The target is ferredoxin from Pseudoramibacter alactolyticus.

Target sequence: MPITNGPLPMFRERKRKDNQSHDSKRRKKQMAKAKADTDLCKGCRLCVGVCPVKAIEPLTEVNKKGYEIIRIDEEACIGCGQCYVMCPDYVFTVE

Starting binder sequence: PISPERLKKGLKNFLENAEARGLEGADKVMEAVEKKGKTPKEMLDIFLTEASKAVEKSGSEDAREFFDKFADNLKKNVEKAIAQ

Computed backbone of the complex, before any changes:
């Protein structure tokens, strides 16, 4: 039963630098992230207030209709969908 | 007010992030929401109940921490979206 023969279980499979199997599952599971169609935004800022990780930044830049828009920090976004749920103008999708 | 379809997708997105942190049984949670939730309010209530159970059964500290940190935010925001 030489489990010790195995390579690191290898350091494990889960522990090799990439831990291939583990990382693969995470990549397949890729967390969805919020995306914004800012042309639909009307500047209400509800999304800024509901984001629990404050990934949504209000901007002074305006869209074609003159409304101040927002930007999403996709690295900070956890994909929770609160902005999607809250926005009355359907600015967000989560994919 | 938020449609059931949009809410379902938002709840699903929340669960996918919990799954990334070790939640198990997300399929069963969403199945219950889809079969029993006829209104957005019912969908939310079912979701919170079933997801809480799934968190407890999973035993994942990371998933529990995620749920504890963000489920109240989800609840408040969905309730506001329903009231719009």
């Amino acid at each position: 039963m030489p489990i010790t023969n195995g390579p690191l279980p290898m350091f494990r499979e889960r522990k090799r630098k990439d831990n291939q199997s583990h990382d693969s599952k995470r990549r397949k599971k890729q967390m969805a992230k919020a995306k914004a169609d800012t042309d639909l935004c009307k500047g209400c800022r509800l999304c800024v207030g509901v984001c629990p990780v404050k990934a949504i930044e209000p901007l002074t830049e305006v869209n074609k209709k003159g409304y101040e828009i927002i930007r999403i920090d996709e690295e900070a976004c956890i994909g929770c969908g609160q902005c999607y749920v809250m926005c009355p103008d359907y600015v967000f999708t989560v994919e | 007010p938020i449609s059931p379809e949009r809410l379902k997708k938002g709840l699903k997105n929340f669960l996918e992030n919990a799954e990334a942190r070790g939640l198990e049984g997300a399929d069963k949670v969403m199945e219950a929401v889809e079969k029993k939730g006829k209104t957005p309010k019912e969908m939310l209530d079912i979701f919170l109940t079933e997801a809480s159970k799934a968190v407890e059964k999973s035993g994942s500290e990371d998933a529990r921490e995620f749920f504890d940190k963000f489920a109240d935010n989800l609840k408040k925001n969905v309730e506001k979206a329903i009231a719009q």

All structures and effects on binding described here are computed predictions, not laboratory measurements.

## Round 1: R6K, K9Q, N17W, Q84A

R6K, K9Q and N17W alter the binder's helix 1, and Q84A its C-terminus. The starting binder, our first template, has no reliable placement on the target, so its contacts are unknown. The binder bearing these mutations is predicted to underperform the template. It cannot be placed either, leaving the drop unexplained.

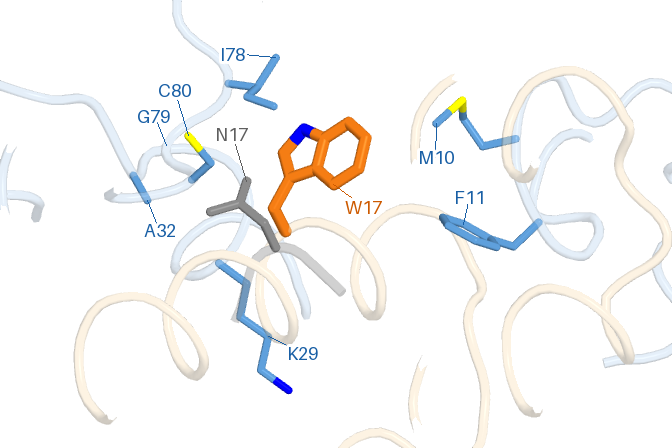
N17W near target Ile78, Gly79 and Cys80, with the old side chain gray, the new one orange and target residues blue. Throughout, dashed lines are the polar contacts of just the one model drawn; the text counts only contacts that most of the models share.

## Round 2: N13I, A20W

N13I and A20W replace helix 1 residues with no established contacts. In the predictions, this variant seems to bind far more strongly than the template, and it becomes the new template. A defined complex emerges: Ile13 rests against target Tyr84 and Val94, while Trp20 lies along target Gln30 and Met31 and hydrogen-bonds to the backbone of target Lys29. Added nonpolar surface probably anchors the helix, though neither mutation is tested alone.

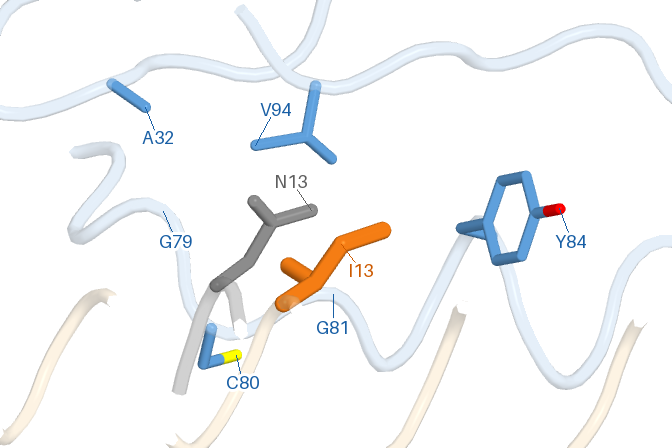
N13I beside target Gly81, Tyr84 and Val94.

## Round 3: L74Q

L74Q changes a helix 4 leucine that leans on target Gln82. Swapped into the template, it impairs predicted binding and is dropped. Gln74 hydrogen-bonds to target Gln82, but the binder shifts and its Phe70 leaves target Pro52 and Val53. The new bond and other rearranged contacts apparently do not repay the lost hydrophobic packing.

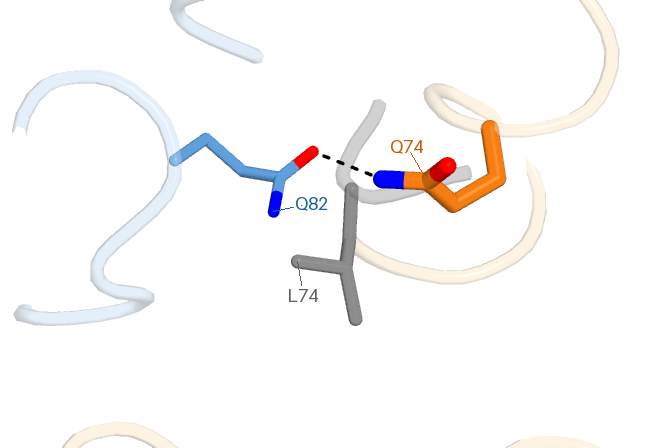
L74Q beside target Gln82, with the old binder overlaid on the new pose.

## Round 4: R6Y, K9T, G10S, E24Q

R6Y removes an arginine that contacts target Tyr84 and Tyr90 and hydrogen-bonds to the Tyr84 backbone. K9T replaces another neighbor of Tyr84, G10S a glycine grazing target Tyr84 and Val85, and E24Q a loop residue skimming target Arg26. The binder bearing them is predicted to fall far short of the template. It has no dependable placement, perhaps because helix 1 loses its hold around target Tyr84.

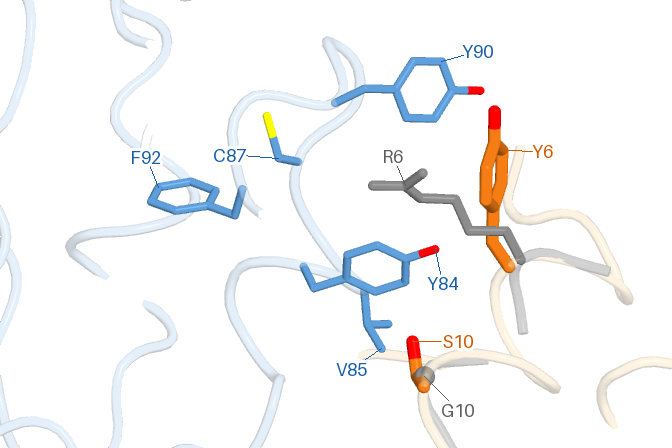
R6Y and G10S overlaid on the earlier pose, near target Tyr84, Val85 and Tyr90.

## Round 5: R6E, L74K, N77Q, K80R

R6E reverses the charge beside target Tyr84 and Tyr90. In helix 4, L74K and K80R replace residues touching target Gln82 and Met86, respectively, while N77Q lengthens one that hydrogen-bonds to target Gln82 and meets target Val50 and Met86. As modelled, the variant appears to bind much more weakly than the template. No clear complex forms, and with both helices altered, the cause cannot be isolated.

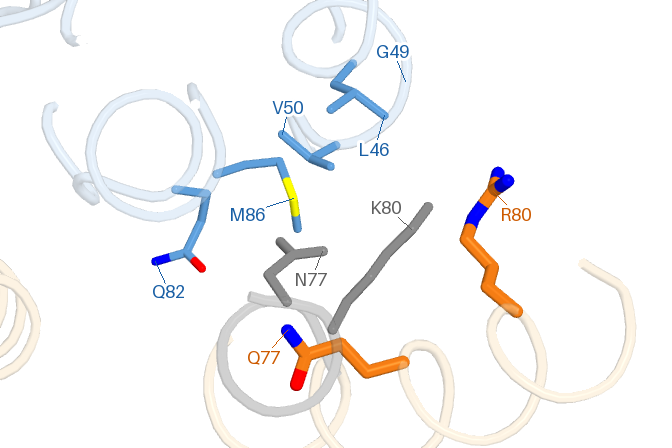
N77Q and K80R overlaid on the earlier pose, near target Val50, Gln82 and Met86.

## Round 6: R6L, K9V, F66I, F70I

R6L and K9V shorten side chains lying against target Tyr84. F66I and F70I remove rings from helix 4, where Phe66 brushes target Ile78 and Cys80, and Phe70 covers target Pro52, Val53 and Ile78. Introduced into the template, these mutations severely impair computed binding. The placement becomes uncertain, possibly because the shorter side chains cannot reach the same surfaces, despite being hydrophobic.

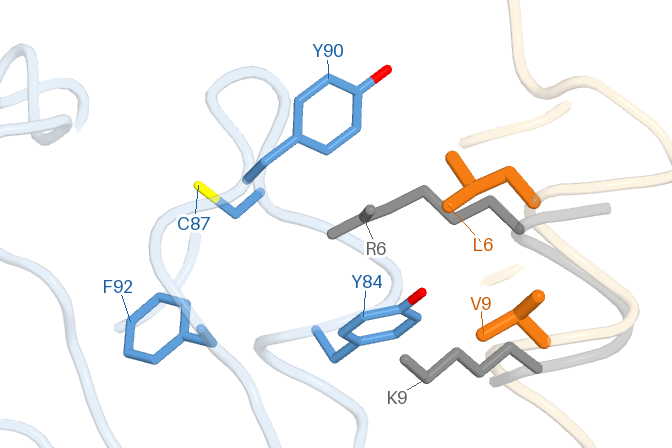
R6L and K9V overlaid on the earlier pose, near target Tyr84 and Tyr90.

## Round 7: W20A, D68N, L74F, K80L

W20A removes the ring beside target Lys29, Gln30 and Met31. In helix 4, D68N alters a residue with no lasting target contact, and L74F and K80L replace the neighbors of target Gln82 and Met86. The binder bearing this set is predicted to outperform the template and takes its place.

Phe74 and Leu80 keep those partners, and Ala20 only grazes target Met31. Binder Ala81 gains contact with target Val85, while binder Asn73 leaves target Pro52. Leucine plausibly suits methionine's nonpolar side chain, and phenylalanine offers glutamine a broad face, but their shares are unknown. Trp20 is evidently dispensable in this combination.

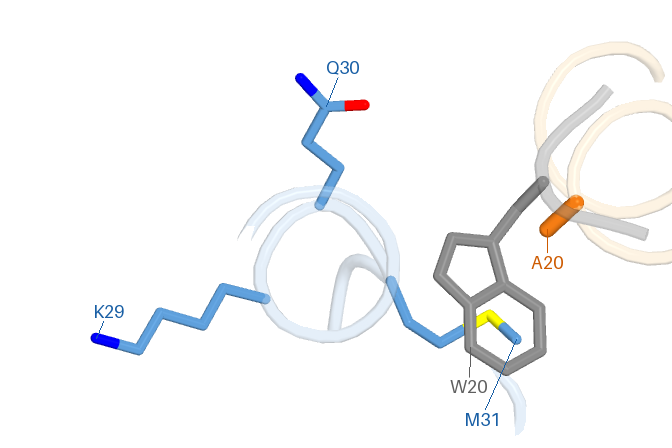
W20A beside target Lys29, Gln30 and Met31.

## Round 8: S3D, I13N, A32V, L80R

I13N replaces the isoleucine seated on target Gly81, Tyr84 and Val94, and L80R the leucine on target Met86. S3D and A32V affect residues without consistent target contacts. This variant seems, by prediction, to bind far less strongly than the template. It finds no settled position. Making nonpolar contact sites polar is the likely cost, consistent with Ile13 contributing in round 2.

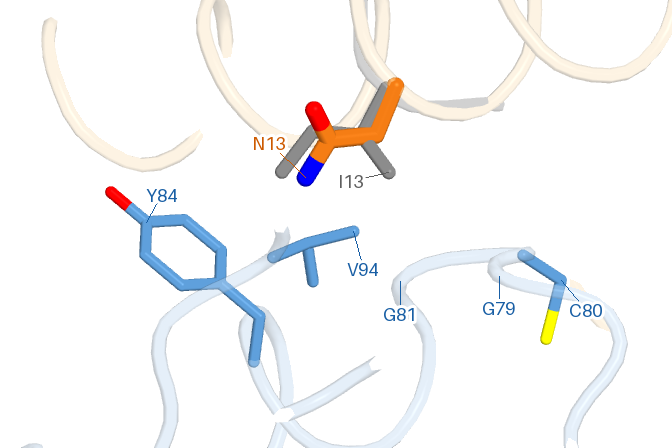
I13N overlaid on the earlier pose, near target Gly81, Tyr84 and Val94.

## Round 9: F74N

F74N exchanges the ring against target Gln82 for a small amide. Placed in the template, it weakens predicted binding. Asn74 hardly reaches Gln82, and the binder shifts, again pulling its Phe70 off target Pro52 and Val53. Together with round 3, this suggests that nonpolar bulk at position 74 keeps helix 4 seated, even opposite a polar residue.

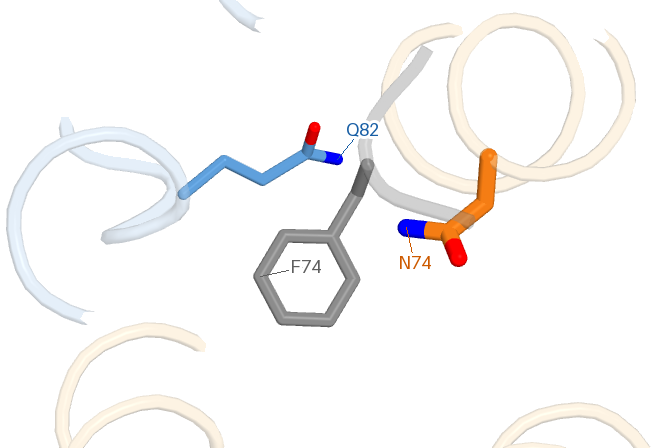
F74N beside target Gln82, with the old binder overlaid on the new pose.

## Round 10: V78D

V78D puts an acid in helix 4 where valine touches target Val85. The binder bearing it is expected to underperform the template by a wide margin. Asp78 makes no stable target contact, the binder moves, and its Phe70 loses target Pro52 and Val53. A carboxylate is costly to bury against a nonpolar side chain, which probably drives the rearrangement.

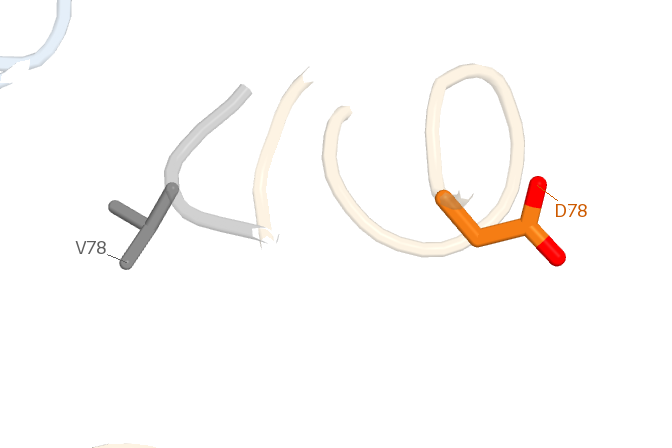
V78D with the old binder overlaid on the new pose and no target residue near enough to draw.

## Round 11: R6K, K9M, I13L, N17M

R6K, K9M and I13L change the helix 1 residues around target Tyr84, and N17M removes an amide that hydrogen-bonds to the backbone of target Ile78 and Gly79. The modelled variant seems to bind much less strongly than the template. It cannot be positioned reliably. Even the conservative mutations may matter, since lysine lacks arginine's flat guanidinium group and leucine branches differently from isoleucine.

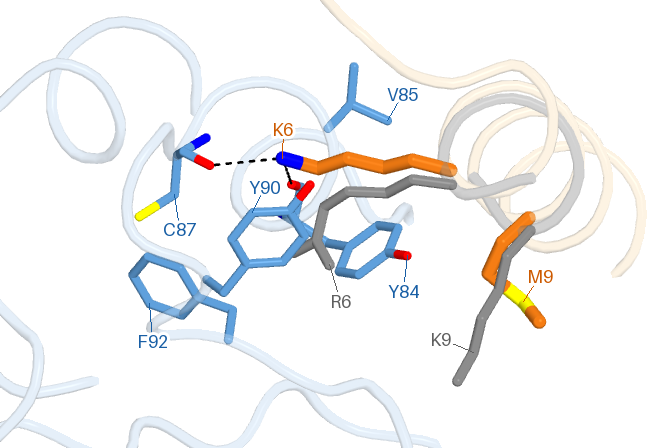
R6K and K9M near target Tyr84, Val85 and Tyr90.

## Round 12: K9R, Q84E

K9R replaces the lysine on target Tyr84, and Q84E the terminal glutamine that hydrogen-bonds to the backbone of target Met86. Swapped into the template, the pair sharply reduces predicted binding. Arg9 still meets Tyr84, but Glu84 loses the bond and merely skims target Pro88, and binder Ile2 leaves target Val85. Glutamate's lack of an amide donor may contribute, although K9R could also be responsible.

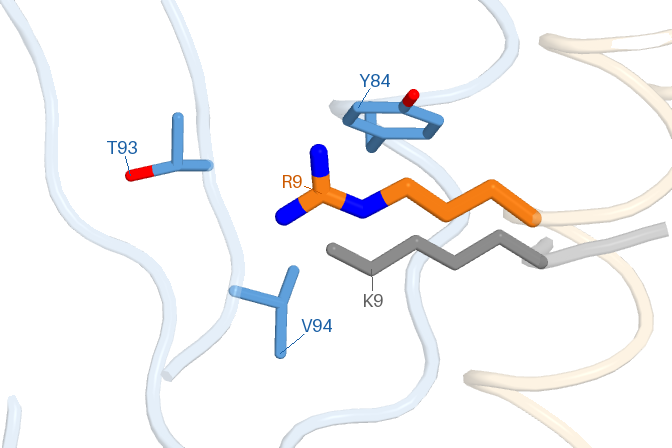
K9R beside target Tyr84, Thr93 and Val94.

## Round 13: R6K, F74L, A81H, Q84R

R6K alters the contact with target Tyr84 and Tyr90, while F74L, A81H and Q84R replace partners of target Gln82, Val85 and Met86, respectively. The binder bearing them is computed to perform far below the template. No trustworthy complex results. Losing Arg6 or crowding target Val85 with histidine could explain this, but the effects are entangled.

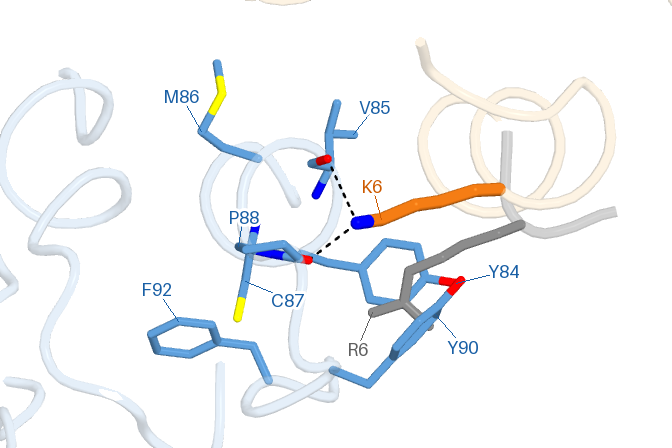
R6K near target Tyr84, Val85 and Tyr90.

## Round 14: I2F, R6E, K9R, F74Y

I2F enlarges a loop residue touching target Val85, R6E and K9R change neighbors of target Tyr84, and F74Y adds a hydroxyl to the ring on target Gln82. The prediction suggests that this variant binds far more weakly than the template. Its position is unresolved. Glutamate may be a poor substitute for a cation beside the target's tyrosine rings, though R6E is not isolated here.

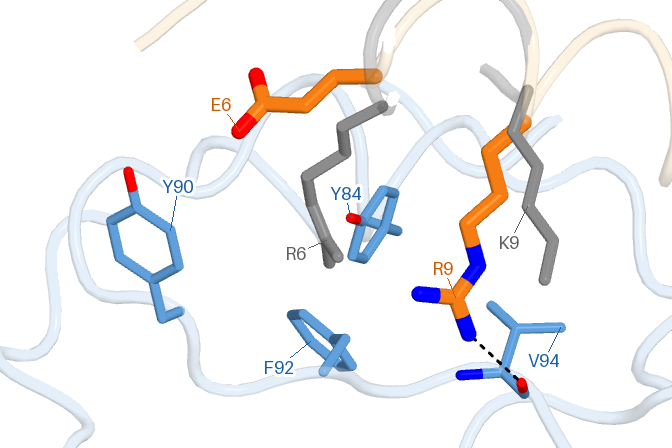
R6E and K9R near target Tyr84, Tyr90 and Val94.

## Round 15: K9Y

K9Y puts an aromatic ring where lysine lies against target Tyr84. Made in the template, it greatly impairs modelled binding. Tyr9 still touches Tyr84, so the contacts do not explain the loss. Lysine's flexibility or charge may matter.

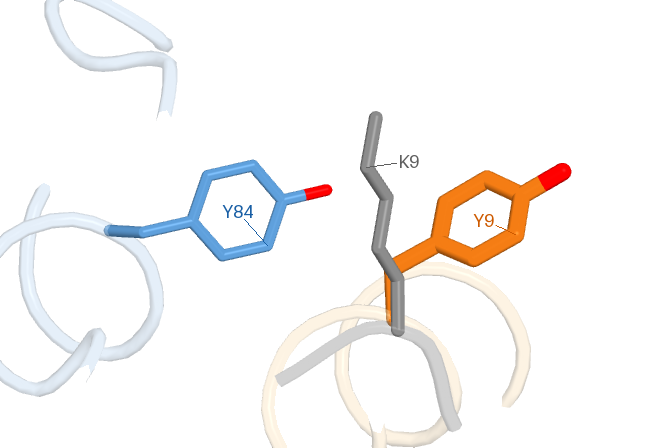
K9Y beside target Tyr84.

## Round 16: N77H

N77H replaces the helix 4 asparagine that touches target Val50 and Met86 and hydrogen-bonds to target Gln82. The binder bearing it is predicted to underperform the template. His77 retains all these contacts, leaving no obvious cause, though its ring may fit less comfortably than the compact amide.

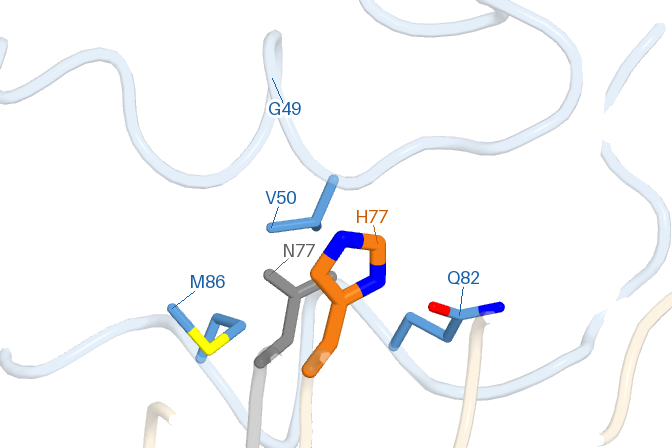
N77H among target Val50, Gln82 and Met86.

## Round 17: N17A

N17A removes the helix 1 amide bonded to the backbone of target Ile78 and Gly79. In the predictions, this variant seems to bind far more strongly than the template, and it is kept. Ala17 only brushes target Ile78, Gly79 and Cys80, and binder Ile2 leaves target Val85. However, binder Arg21 now hydrogen-bonds to the backbone of target Ile78, and binder Phe66 settles against that residue. A small, helix-favoring side chain probably lets these neighbors close onto the target loop.

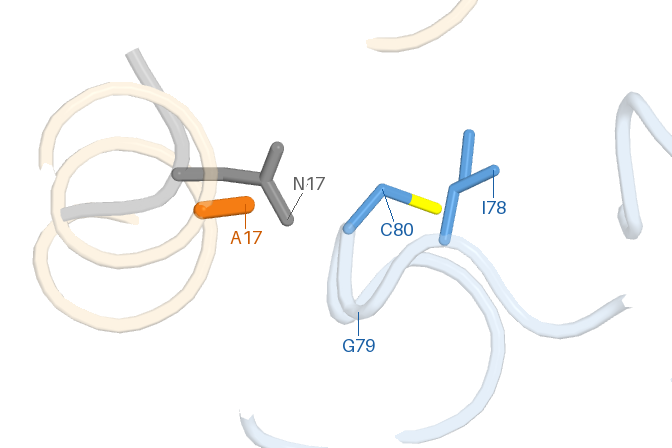
N17A beside target Ile78, Gly79 and Cys80.

## What the predictions favor

The best design comes from round 17. It carries N13I, N17A, D68N, L74F and K80L, has a confidently modelled interface, and is predicted to bind far better than the start.

Final binder sequence: PISPERLKKGLKIFLEAAEARGLEGADKVMEAVEKKGKTPKEMLDIFLTEASKAVEKSGSEDAREFFNKFADNFKKNVELAIAQ

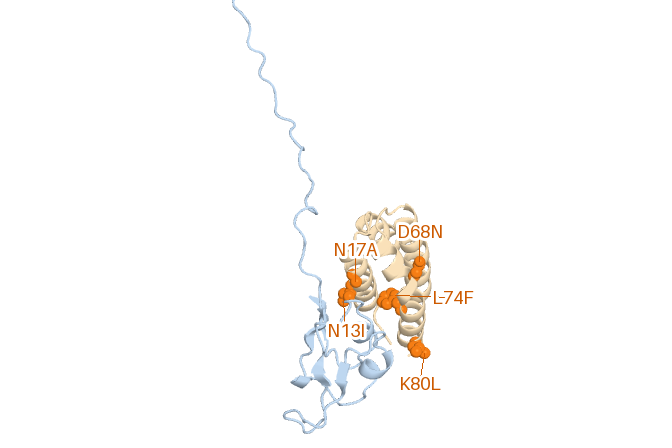
The final complex, with the target pale blue, the binder pale orange and side chains that differ from the start as orange spheres.

On binder helix 1, the predictions favor Arg6, Lys9 and a hydrophobic Ile13 around target Tyr84, although only Lys9 is tested alone. A small residue suits position 17, with binder Phe14 on target Cys80, binder Ala20 and Arg21 on target Met31, and Arg21 bonding to the target backbone.

On helix 4, they favor aromatic Phe66 and Phe70 over the patch formed by target Pro52, Val53 and Ile78. Binder Asn73 and Asn77 supply hydrogen bonds to target Gln82, with bulky, nonpolar Phe74 alongside. Nonpolar Val78 and Leu80 suit the surface around target Val85 and Met86.

The predictions disfavor polar amides at binder position 74, an acid at 78, tyrosine at 9 and histidine at 77, as well as every tested combination that replaces Arg6. They also caution against prizing a hydrogen bond for its own sake: Gln74 and Asn17 both bond to the target, yet nonpolar residues fare better at each position.